# Fitting an antibody to the BEN domain of vaccinia OPG067

The surface in question is a largely helical face of the BEN domain of vaccinia virus protein OPG067, where hydrophobic side chains lie among acidic and basic ones. The binder is an antibody Fv. All structures and binding effects described here are computed, and none has been measured.

Target sequence: EEDTLFIKQMVEQCVTSQELVEKVLKILFRDLFKSGEYKAYRYDDDVENGFIGLDTLKLNIVHDIVEPCMPVRRPVAKILCKEMVNKYFENPLHII

Starting binder: VH: QITLKESGPTLVKPTQTLTLTCTFSGFSSLELFSRSSWIRQPPGKALEWLASISWIDLKDYNPSLKSRLTVTKDTSKNQVVLTMTNMDPVDTATYYCARRQYGAFGYWGQGTLVTVSS VL: DIQMTQSPSSLSTSVGDRVTITCRASQDIYNELAWYQQKPGKAPKLLIYDASKRPSGVASRFSGSGSGTDFTFTISSLQPEDVATYFCQQSSNRPPTFGQGTKLEIK

The predicted pose of the binder on its target:
Amino acid sequence: EEDTLFIKQMVEQCVTSQELVEKVLKILFRDLFKSGEYKAYRYDDDVENGFIGLDTLKLNIVHDIVEPCMPVRRPVAKILCKEMVNKYFENPLHII
Amino acid sequence: QITLKESGPTLVKPTQTLTLTCTFSGFSSLELFSRSSWIRQPPGKALEWLASISWIDLKDYNPSLKSRLTVTKDTSKNQVVLTMTNMDPVDTATYYCARRQYGAFGYWGQGTLVTVSS
Amino acid sequence: DIQMTQSPSSLSTSVGDRVTITCRASQDIYNELAWYQQKPGKAPKLLIYDASKRPSGVASRFSGSGSGTDFTFTISSLQPEDVATYFCQQSSNRPPTFGQGTKLEIK
Repeated sequence: EEDTLFIKQMVEQCVTSQELVEKVLKILFRDLFKSGEYKAYRYDDDVENGFIGLDTLKLNIVHDIVEPCMPVRRPVAKILCKEMVNKYFENPLHII
Repeated sequence: QITLKESGPTLVKPTQTLTLTCTFSGFSSLELFSRSSWIRQPPGKALEWLASISWIDLKDYNPSLKSRLTVTKDTSKNQVVLTMTNMDPVDTATYYCARRQYGAFGYWGQGTLVTVSS
Repeated sequence: DIQMTQSPSSLSTSVGDRVTITCRASQDIYNELAWYQQKPGKAPKLLIYDASKRPSGVASRFSGSGSGTDFTFTISSLQPEDVATYFCQQSSNRPPTFGQGTKLEIK
């Protein structure tokens, strides 16, 4: 698919981990960003703050794409990835 | 339906080189970004990870076996190939291919028993 | 390498009983632990990831807990189809390593 080829090209161009995460999120959750529903979502469910957890299958794909670009142990990579996802959903820089 | 299938010889003589192929199908285009791994299980013993290869051709090997292992892929055929040199009777095991899911091994092939004997 | 030690090595119990299996890592692996079920002649099946989470389609009687070095896998009410060997696996450090397994039988 076109999206698959695009992600592969981005990784081959040696983009930063944060830039890669952001572009992958735009592709995987494009319907949430188009509809504005992204505002209600974060990495984990958070009933106290009113957030719905993101699709776990899609989050696992984000981790699989990004982890080869992070030279750290997986527990650290998971924390960094979660922080990048939440930061982007809190304040995405681009809305199409 | 997601499937993985190992193919290759079931009997190998000591010192020969083993070549196993894993063919996978049924993955969505985004699931193709997962890593493929080879894992073996000697009869009655624990599983032992051998090698992994990512969709960007990053290869990783068990350090204790690295000099004997080569993993490659052919994305157009949905195949991953393991080569293991200088086989010995202690390498007799069921060899599995697996794909990563949830940070673990979520998809497994049926396995192929490889016996190393003269 | 991180060694994974399971206890007990085998267990025989009755249908409907609660089953508990433990796994200890030689180093802190945070929550990077998975549990697998393996029936004779079959490949392992992933039951638990991240110490306590179940993949879609896995029965709710299977659960896991723990963090750091000590982990527990529980079957709340043993069913006949649960006869298998159960393994833990850490994914915190390279290489990923597996426990030697716990063989579960029904009396």

Binder residues are marked heavy or light, and all others belong to the target. Numbering runs sequentially along each chain, without an antibody scheme. Each design is made from the best one so far, called the baseline, and compared with it.

## The heavy and light binding loops

Heavy F33Q replaces an aromatic ring in CDR-H1 with an amide. The starting binder has no reliable pose, so its residues have no assignable contacts. True or false: this design is predicted to outperform the baseline.

False, the two tie. The pose stays uncertain, and the change is not kept.

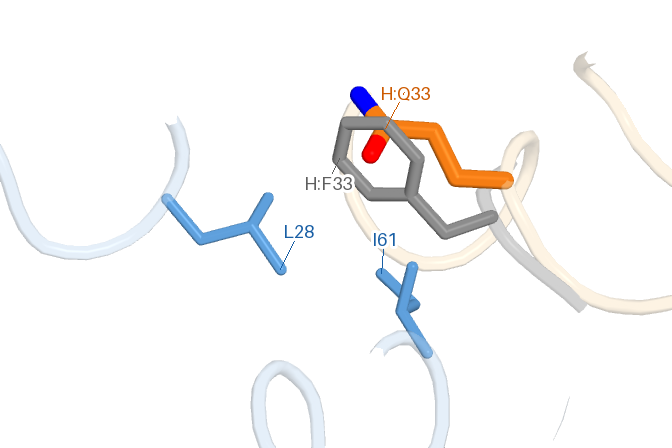
Heavy F33Q near target Leu28 and Ile61, with the old binder laid onto the new pose, the old side chain gray, the new one orange and target residues blue. Here and below, any dashes link polar atoms that lie close in one sampled model; the text counts only contacts that most of the models share.

Heavy F33H + heavy R35Y + heavy Y102L + light N93Y alters CDR-H1, CDR-H3 and CDR-L3, again at residues with unknown partners. Does the set favour binding or disfavour it?

It disfavours predicted binding. Two aromatic side chains are replaced and two tyrosines appear elsewhere, but no single change can be blamed.

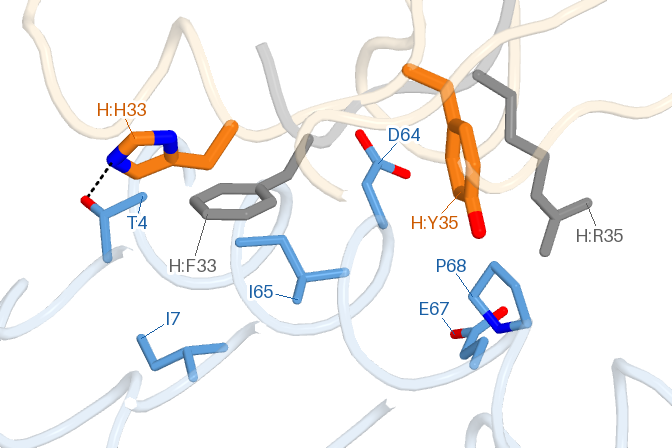
Heavy F33H + heavy R35Y, with target Thr4, Ile7, Asp64, Ile65, Glu67 and Pro68.

Light Y30L trades a CDR-L1 tyrosine, whose contacts are undefined, for a smaller aliphatic side chain. What happens to binding?

Very little, by prediction. The antibody still has no settled position, and light Tyr30 stays.

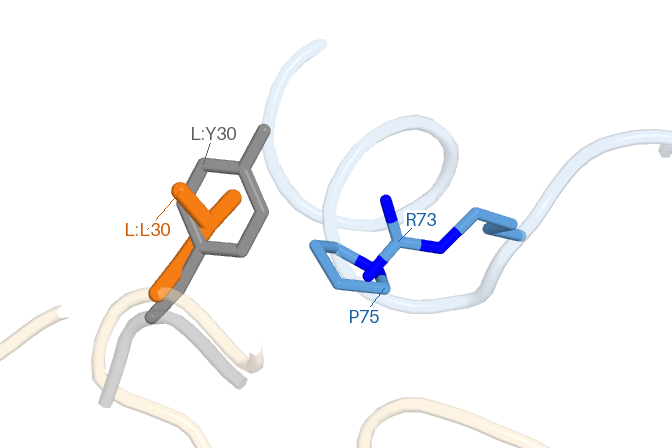
Light Y30L, with target Arg73 and Pro75.

Heavy L58V shortens a CDR-H2 side chain that has no established partner. Would it hurt the binder's grip?

Probably, as modelled binding appears weaker. Without a dependable pose there is no structural explanation, and the change is dropped.

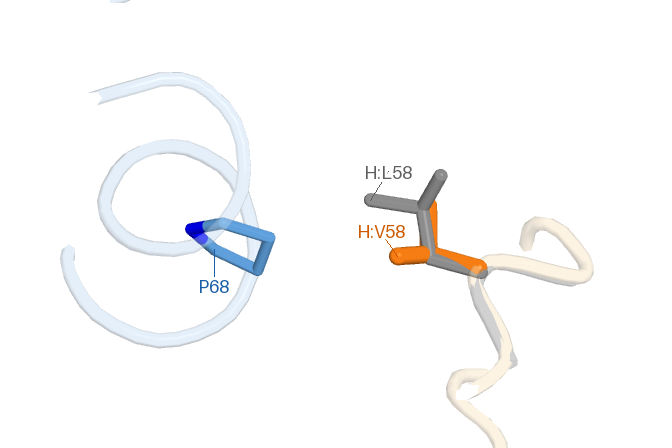
Heavy L58V near target Pro68, with the old binder laid onto the new pose.

Heavy S29R + heavy L30T adds a positive charge and reduces hydrophobic surface in CDR-H1, where contacts are likewise unresolved. Does this design at least match the baseline?

No, it probably falls short in the prediction. Losing the leucine could matter, but the changes come together and the pose remains doubtful. The starting binder is still the baseline.

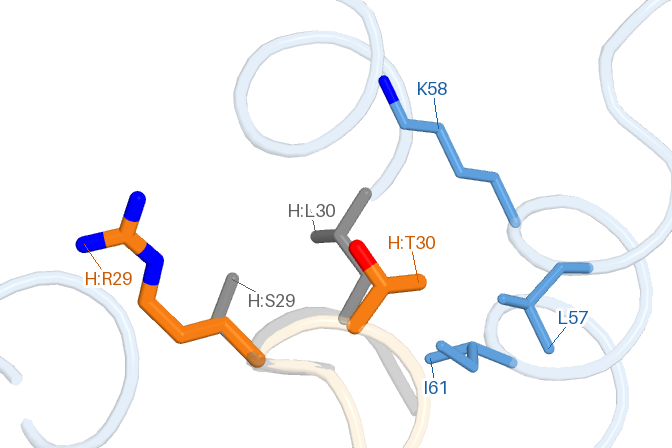
Heavy S29R + heavy L30T near target Leu57, Lys58 and Ile61, with the old binder laid onto the new pose.

## Around target Pro68 and Arg73

Heavy S54D puts a carboxylate in place of a CDR-H2 hydroxyl with no known contact. True or false: this design is predicted to outperform the baseline.

True, by a wide margin, and it becomes the baseline. The antibody now adopts a well-defined pose, with heavy Asp54 against Pro68. Proline offers no charge to pair with, so that contact hardly explains so large a gain. An effect on the loop's shape is one possibility.

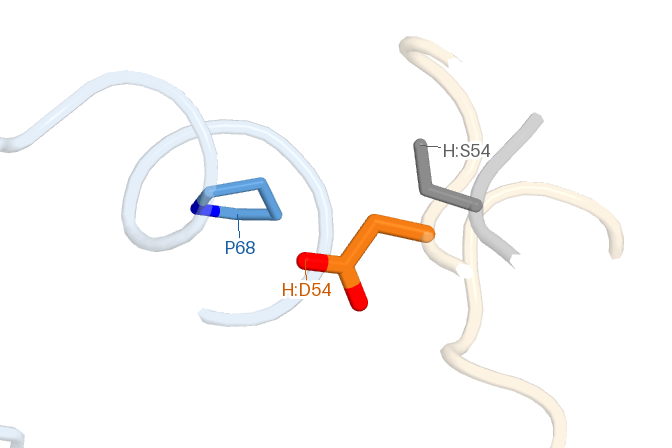
Heavy S54D, with target Pro68.

Light Asn93 in CDR-L3 hydrogen-bonds to Arg73. Does light N93D favour binding or disfavour it?

It slightly favours predicted binding and is carried forward. Light Asp93 forms a salt bridge with Arg73. Aspartate has nearly the shape of asparagine, so it plausibly adds charge attraction without disturbing the fit.

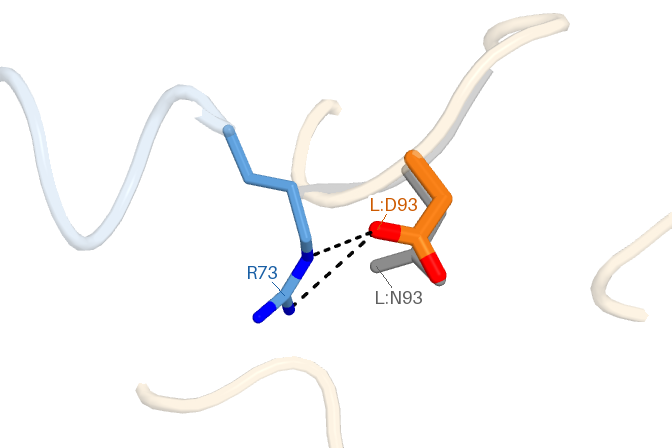
Light N93D, with target Arg73.

What happens with heavy R35L + light K53R + light S92A + light P95L? Light Ser92 in CDR-L3 hydrogen-bonds to Arg73. The other residues, in CDR-H1, CDR-L2 and CDR-L3 respectively, make no lasting contact with the target.

Predicted binding improves slightly, and all four changes are kept. Light Ala92 rests against Pro75, and its backbone hydrogen-bonds to that of Arg74. Light Arg53 grazes Asp44, while neither new leucine engages the target.

Elsewhere, heavy Arg100 gains a salt bridge with Asp64 and light Glu32 settles against Arg74. Light Asn31 loses its hydrogen bond to Lys78, and light Asp93 its salt bridge with Arg73. This exchange may explain why the gain is small, though no one change can take the credit.

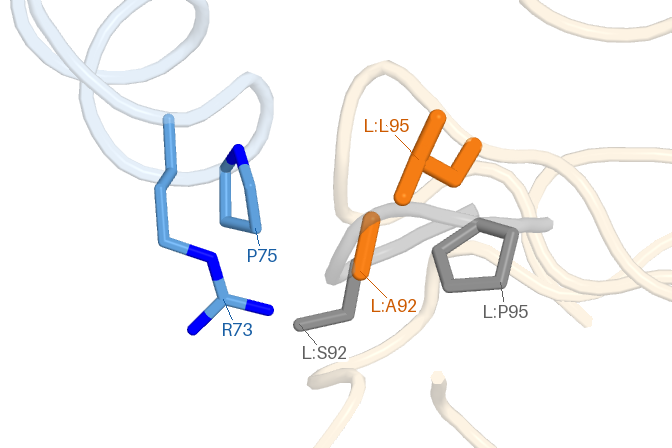
Light S92A + light P95L, with target Arg73 and Pro75.

Heavy D54S + light A92S restores two original serines. Heavy Asp54 currently lies against Pro68, while light Ala92 meets Pro75 and the Arg74 backbone. Would the reversal hurt the binder's grip?

No, binding is expected to hold steady, so the baseline stands. Heavy Ser54 still touches Pro68. Light Ser92 keeps the backbone bond and exchanges the Pro75 contact for a hydrogen bond to Arg73. Despite its earlier effect, heavy Asp54 seems dispensable in this setting, although the paired changes could offset each other.

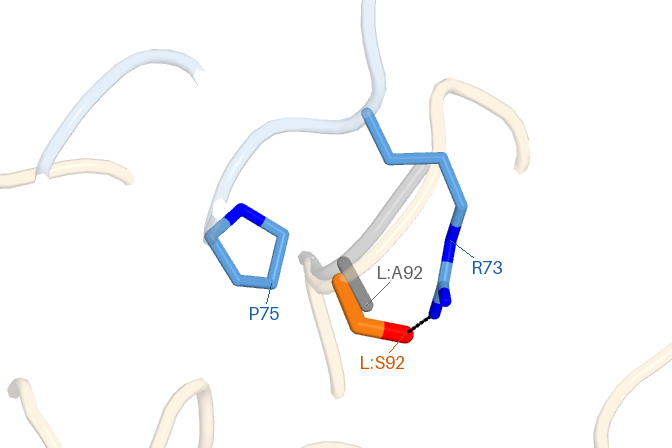
Light A92S, with target Arg73 and Pro75.

## The basic patch and the hydrophobic face

Heavy Gly103 in CDR-H3 brushes Asn60 and Arg74. Light Glu32 in CDR-L1 lies against Arg74, Pro75 and Lys78, forming salt bridges with both basic residues. Does heavy G103Q + light E32V at least match the baseline?

No, its predicted binding falls short. Heavy Gln103 hydrogen-bonds to Asn60, His63, Arg74 and Lys78, and light Ser91 gains bonds to Arg74. However, light Val32 retains only packing against Pro75 and Lys78, heavy Arg100 loses its salt bridge with Glu67, and heavy Tyr102 lets go of Asn60. The new hydrogen bonds apparently cannot repay these losses, and the pair is dropped.

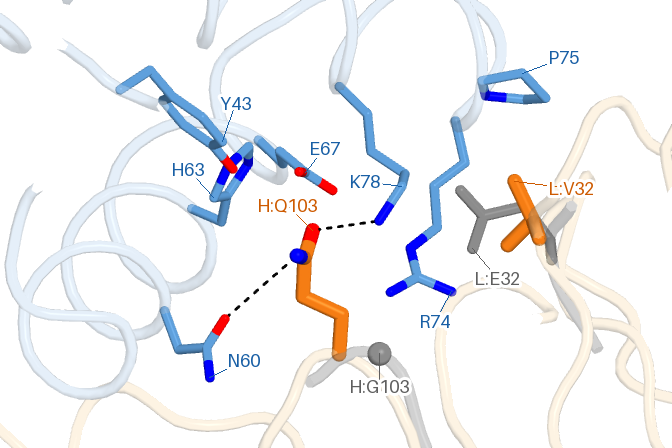
Heavy G103Q + light E32V, with target Tyr43, Asn60, His63, Glu67, Arg74, Pro75 and Lys78.

Consider heavy W55L + light E32Q + light A92I + light D93R. Heavy Trp55 in CDR-H2 covers Ile7, Lys8, Val11 and Ile65, and hydrogen-bonds to the Ile65 backbone. Light Glu32 pairs with Arg74 and Lys78, light Ala92 meets Arg74 and Pro75, and light Asp93 just reaches Arg73. True or false: this design is predicted to outperform the baseline.

False, it does far worse and is discarded. No reliable pose remains. Leucine lacks tryptophan's broad ring and side-chain hydrogen-bond donor, while the light changes remove two acids and add bulk and positive charge beside a basic patch. Any of these could contribute.

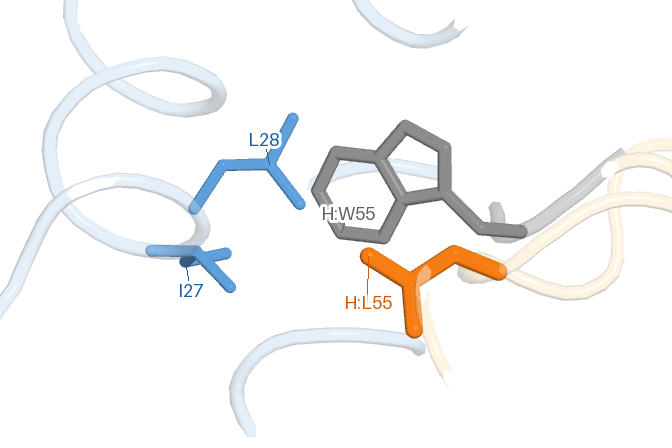
Heavy W55L near target Ile27 and Leu28, with the old binder laid onto the new pose.

Light Ser91 in CDR-L3 makes only glancing contact with Arg74. Does light S91N favour binding or disfavour it?

Neither, the prediction suggests, and the serine stays. Light Asn91 is just as loosely engaged with Arg74. Heavy Arg100 loses its salt bridge with Asp64 at no evident cost.

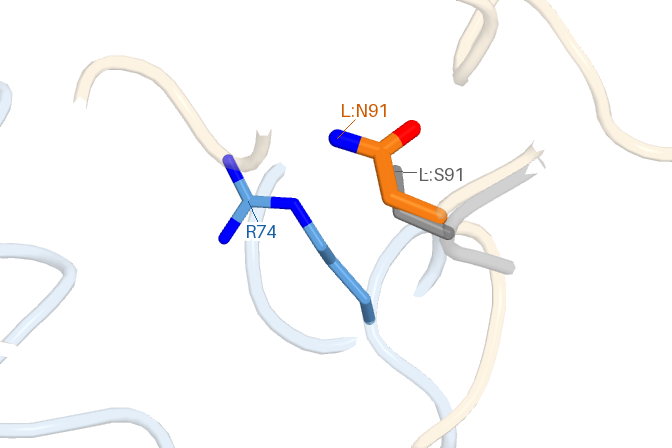
Light S91N, with target Arg74.

Light Tyr30 in CDR-L1 leans on Pro75. What happens to binding with light Y30D?

It is predicted to stay about the same, so the baseline is retained. Light Asp30 also lies against Pro75, suggesting that a ring is optional here. Hydrogen bonds appear between heavy Ser29 and Thr4, light Asp28 and Arg73, and light Asn31 and Lys78, while heavy Arg100 again loses its bridge to Asp64.

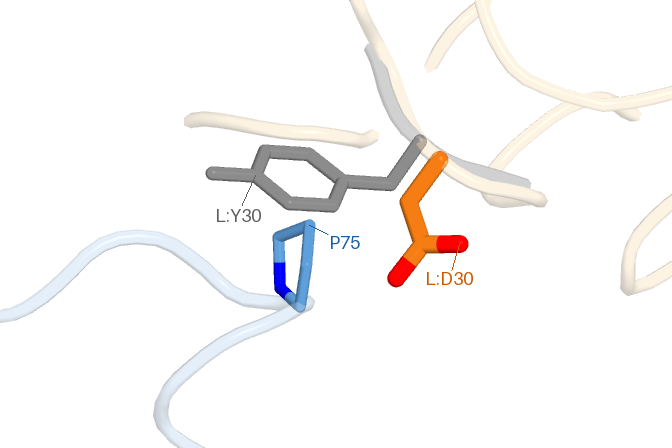
Light Y30D, with target Pro75.

## Around target Ile61 and Asp64

Heavy Glu31 in CDR-H1 sits against Ile61, while heavy Leu58 in CDR-H2 has no consistent partner. Would heavy E31Q + heavy L58K hurt the binder's grip?

No, it is predicted to improve it, and both changes enter the baseline. Heavy Gln31 only skims Ile61 and heavy Lys58 finds no steady partner, so direct contacts do not explain the gain. Both changes make the heavy chain more positive, which may suit a surface bearing Asp64 and Glu67.

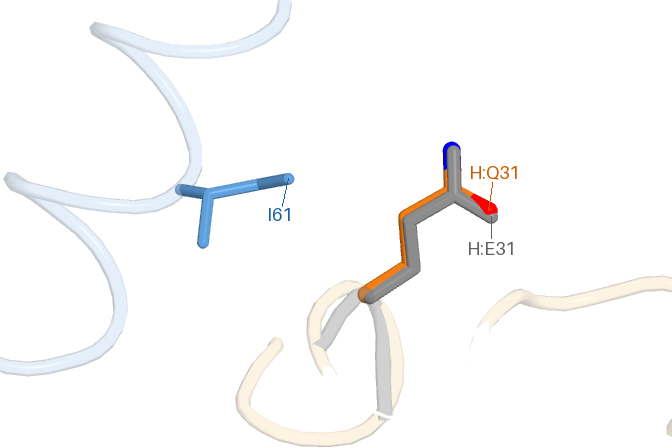
Heavy E31Q, with target Ile61.

Heavy Ser34 in CDR-H1 lightly touches Asp64. Does heavy S34P give a binder at least as good as the baseline?

No, predicted binding falls far short, and the serine stays. Heavy Pro34 presses against Asp64, and heavy Ser29 picks up Glu1 and Thr4. Yet heavy Leu30 loses Ile61, heavy Asp54 loses Pro68, and heavy Arg100 loses its bridge to Glu67. Proline restricts the backbone and lacks an amide hydrogen, so it may distort this loop and displace its neighbours.

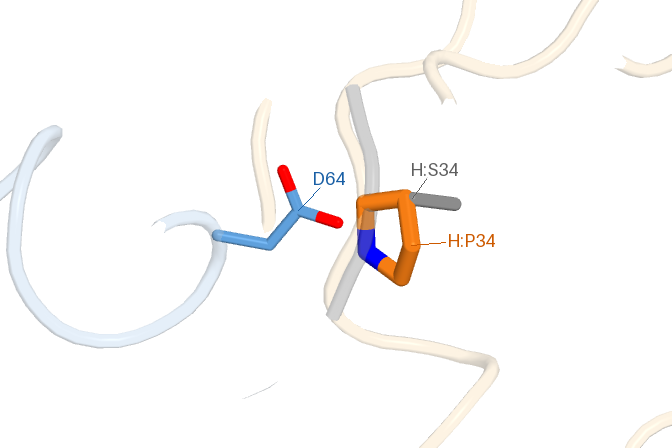
Heavy S34P, with target Asp64.

## The whole interface

The best design carries heavy E31Q + R35L + S54D + L58K and light K53R + S92A + N93D + P95L. It is predicted to bind far better than the starting binder, with a confidently modelled interface.

Its sequence: VH: QITLKESGPTLVKPTQTLTLTCTFSGFSSLQLFSLSSWIRQPPGKALEWLASIDWIDKKDYNPSLKSRLTVTKDTSKNQVVLTMTNMDPVDTATYYCARRQYGAFGYWGQGTLVTVSS VL: DIQMTQSPSSLSTSVGDRVTITCRASQDIYNELAWYQQKPGKAPKLLIYDASRRPSGVASRFSGSGSGTDFTFTISSLQPEDVATYFCQQSADRLPTFGQGTKLEIK

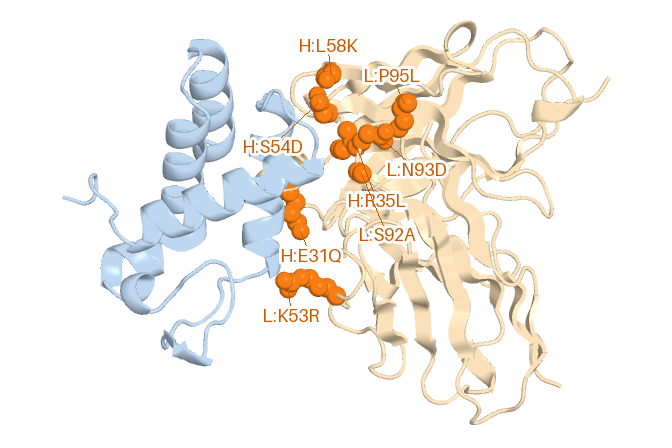
The final complex, with the target pale blue, the binder pale orange and side chains that differ from the start as orange spheres.

The predictions favour large hydrophobic side chains over the target's nonpolar helical surface. Heavy Trp55 spans Ile7, Lys8, Val11, Ile65 and Pro68, while heavy Phe33 covers Thr4, Ile7 and Ile65. Heavy Leu30 meets Ile61, heavy Ile56 meets Pro68, and heavy Tyr102 lies along Thr56, Leu57 and Asn60.

Around this packing, they favour complementary charges. Light Glu32 pairs with Arg74 and Lys78, light Asp50 with Lys78, light Arg53 with Asp44, and heavy Arg100 with Asp64 and Glu67. The Glu67 bridge may matter more than the Asp64 one, since its loss accompanies weaker predicted binding, whereas losing the Asp64 bridge accompanies ties.

Small side chains suit heavy position 54 (aspartate or serine) and light position 92 (alanine or serine), and light positions 30 and 91 tolerate the alternatives tried. The predictions argue against proline at heavy position 34, and against combinations that remove the charge of light Glu32 or the ring of heavy Trp55.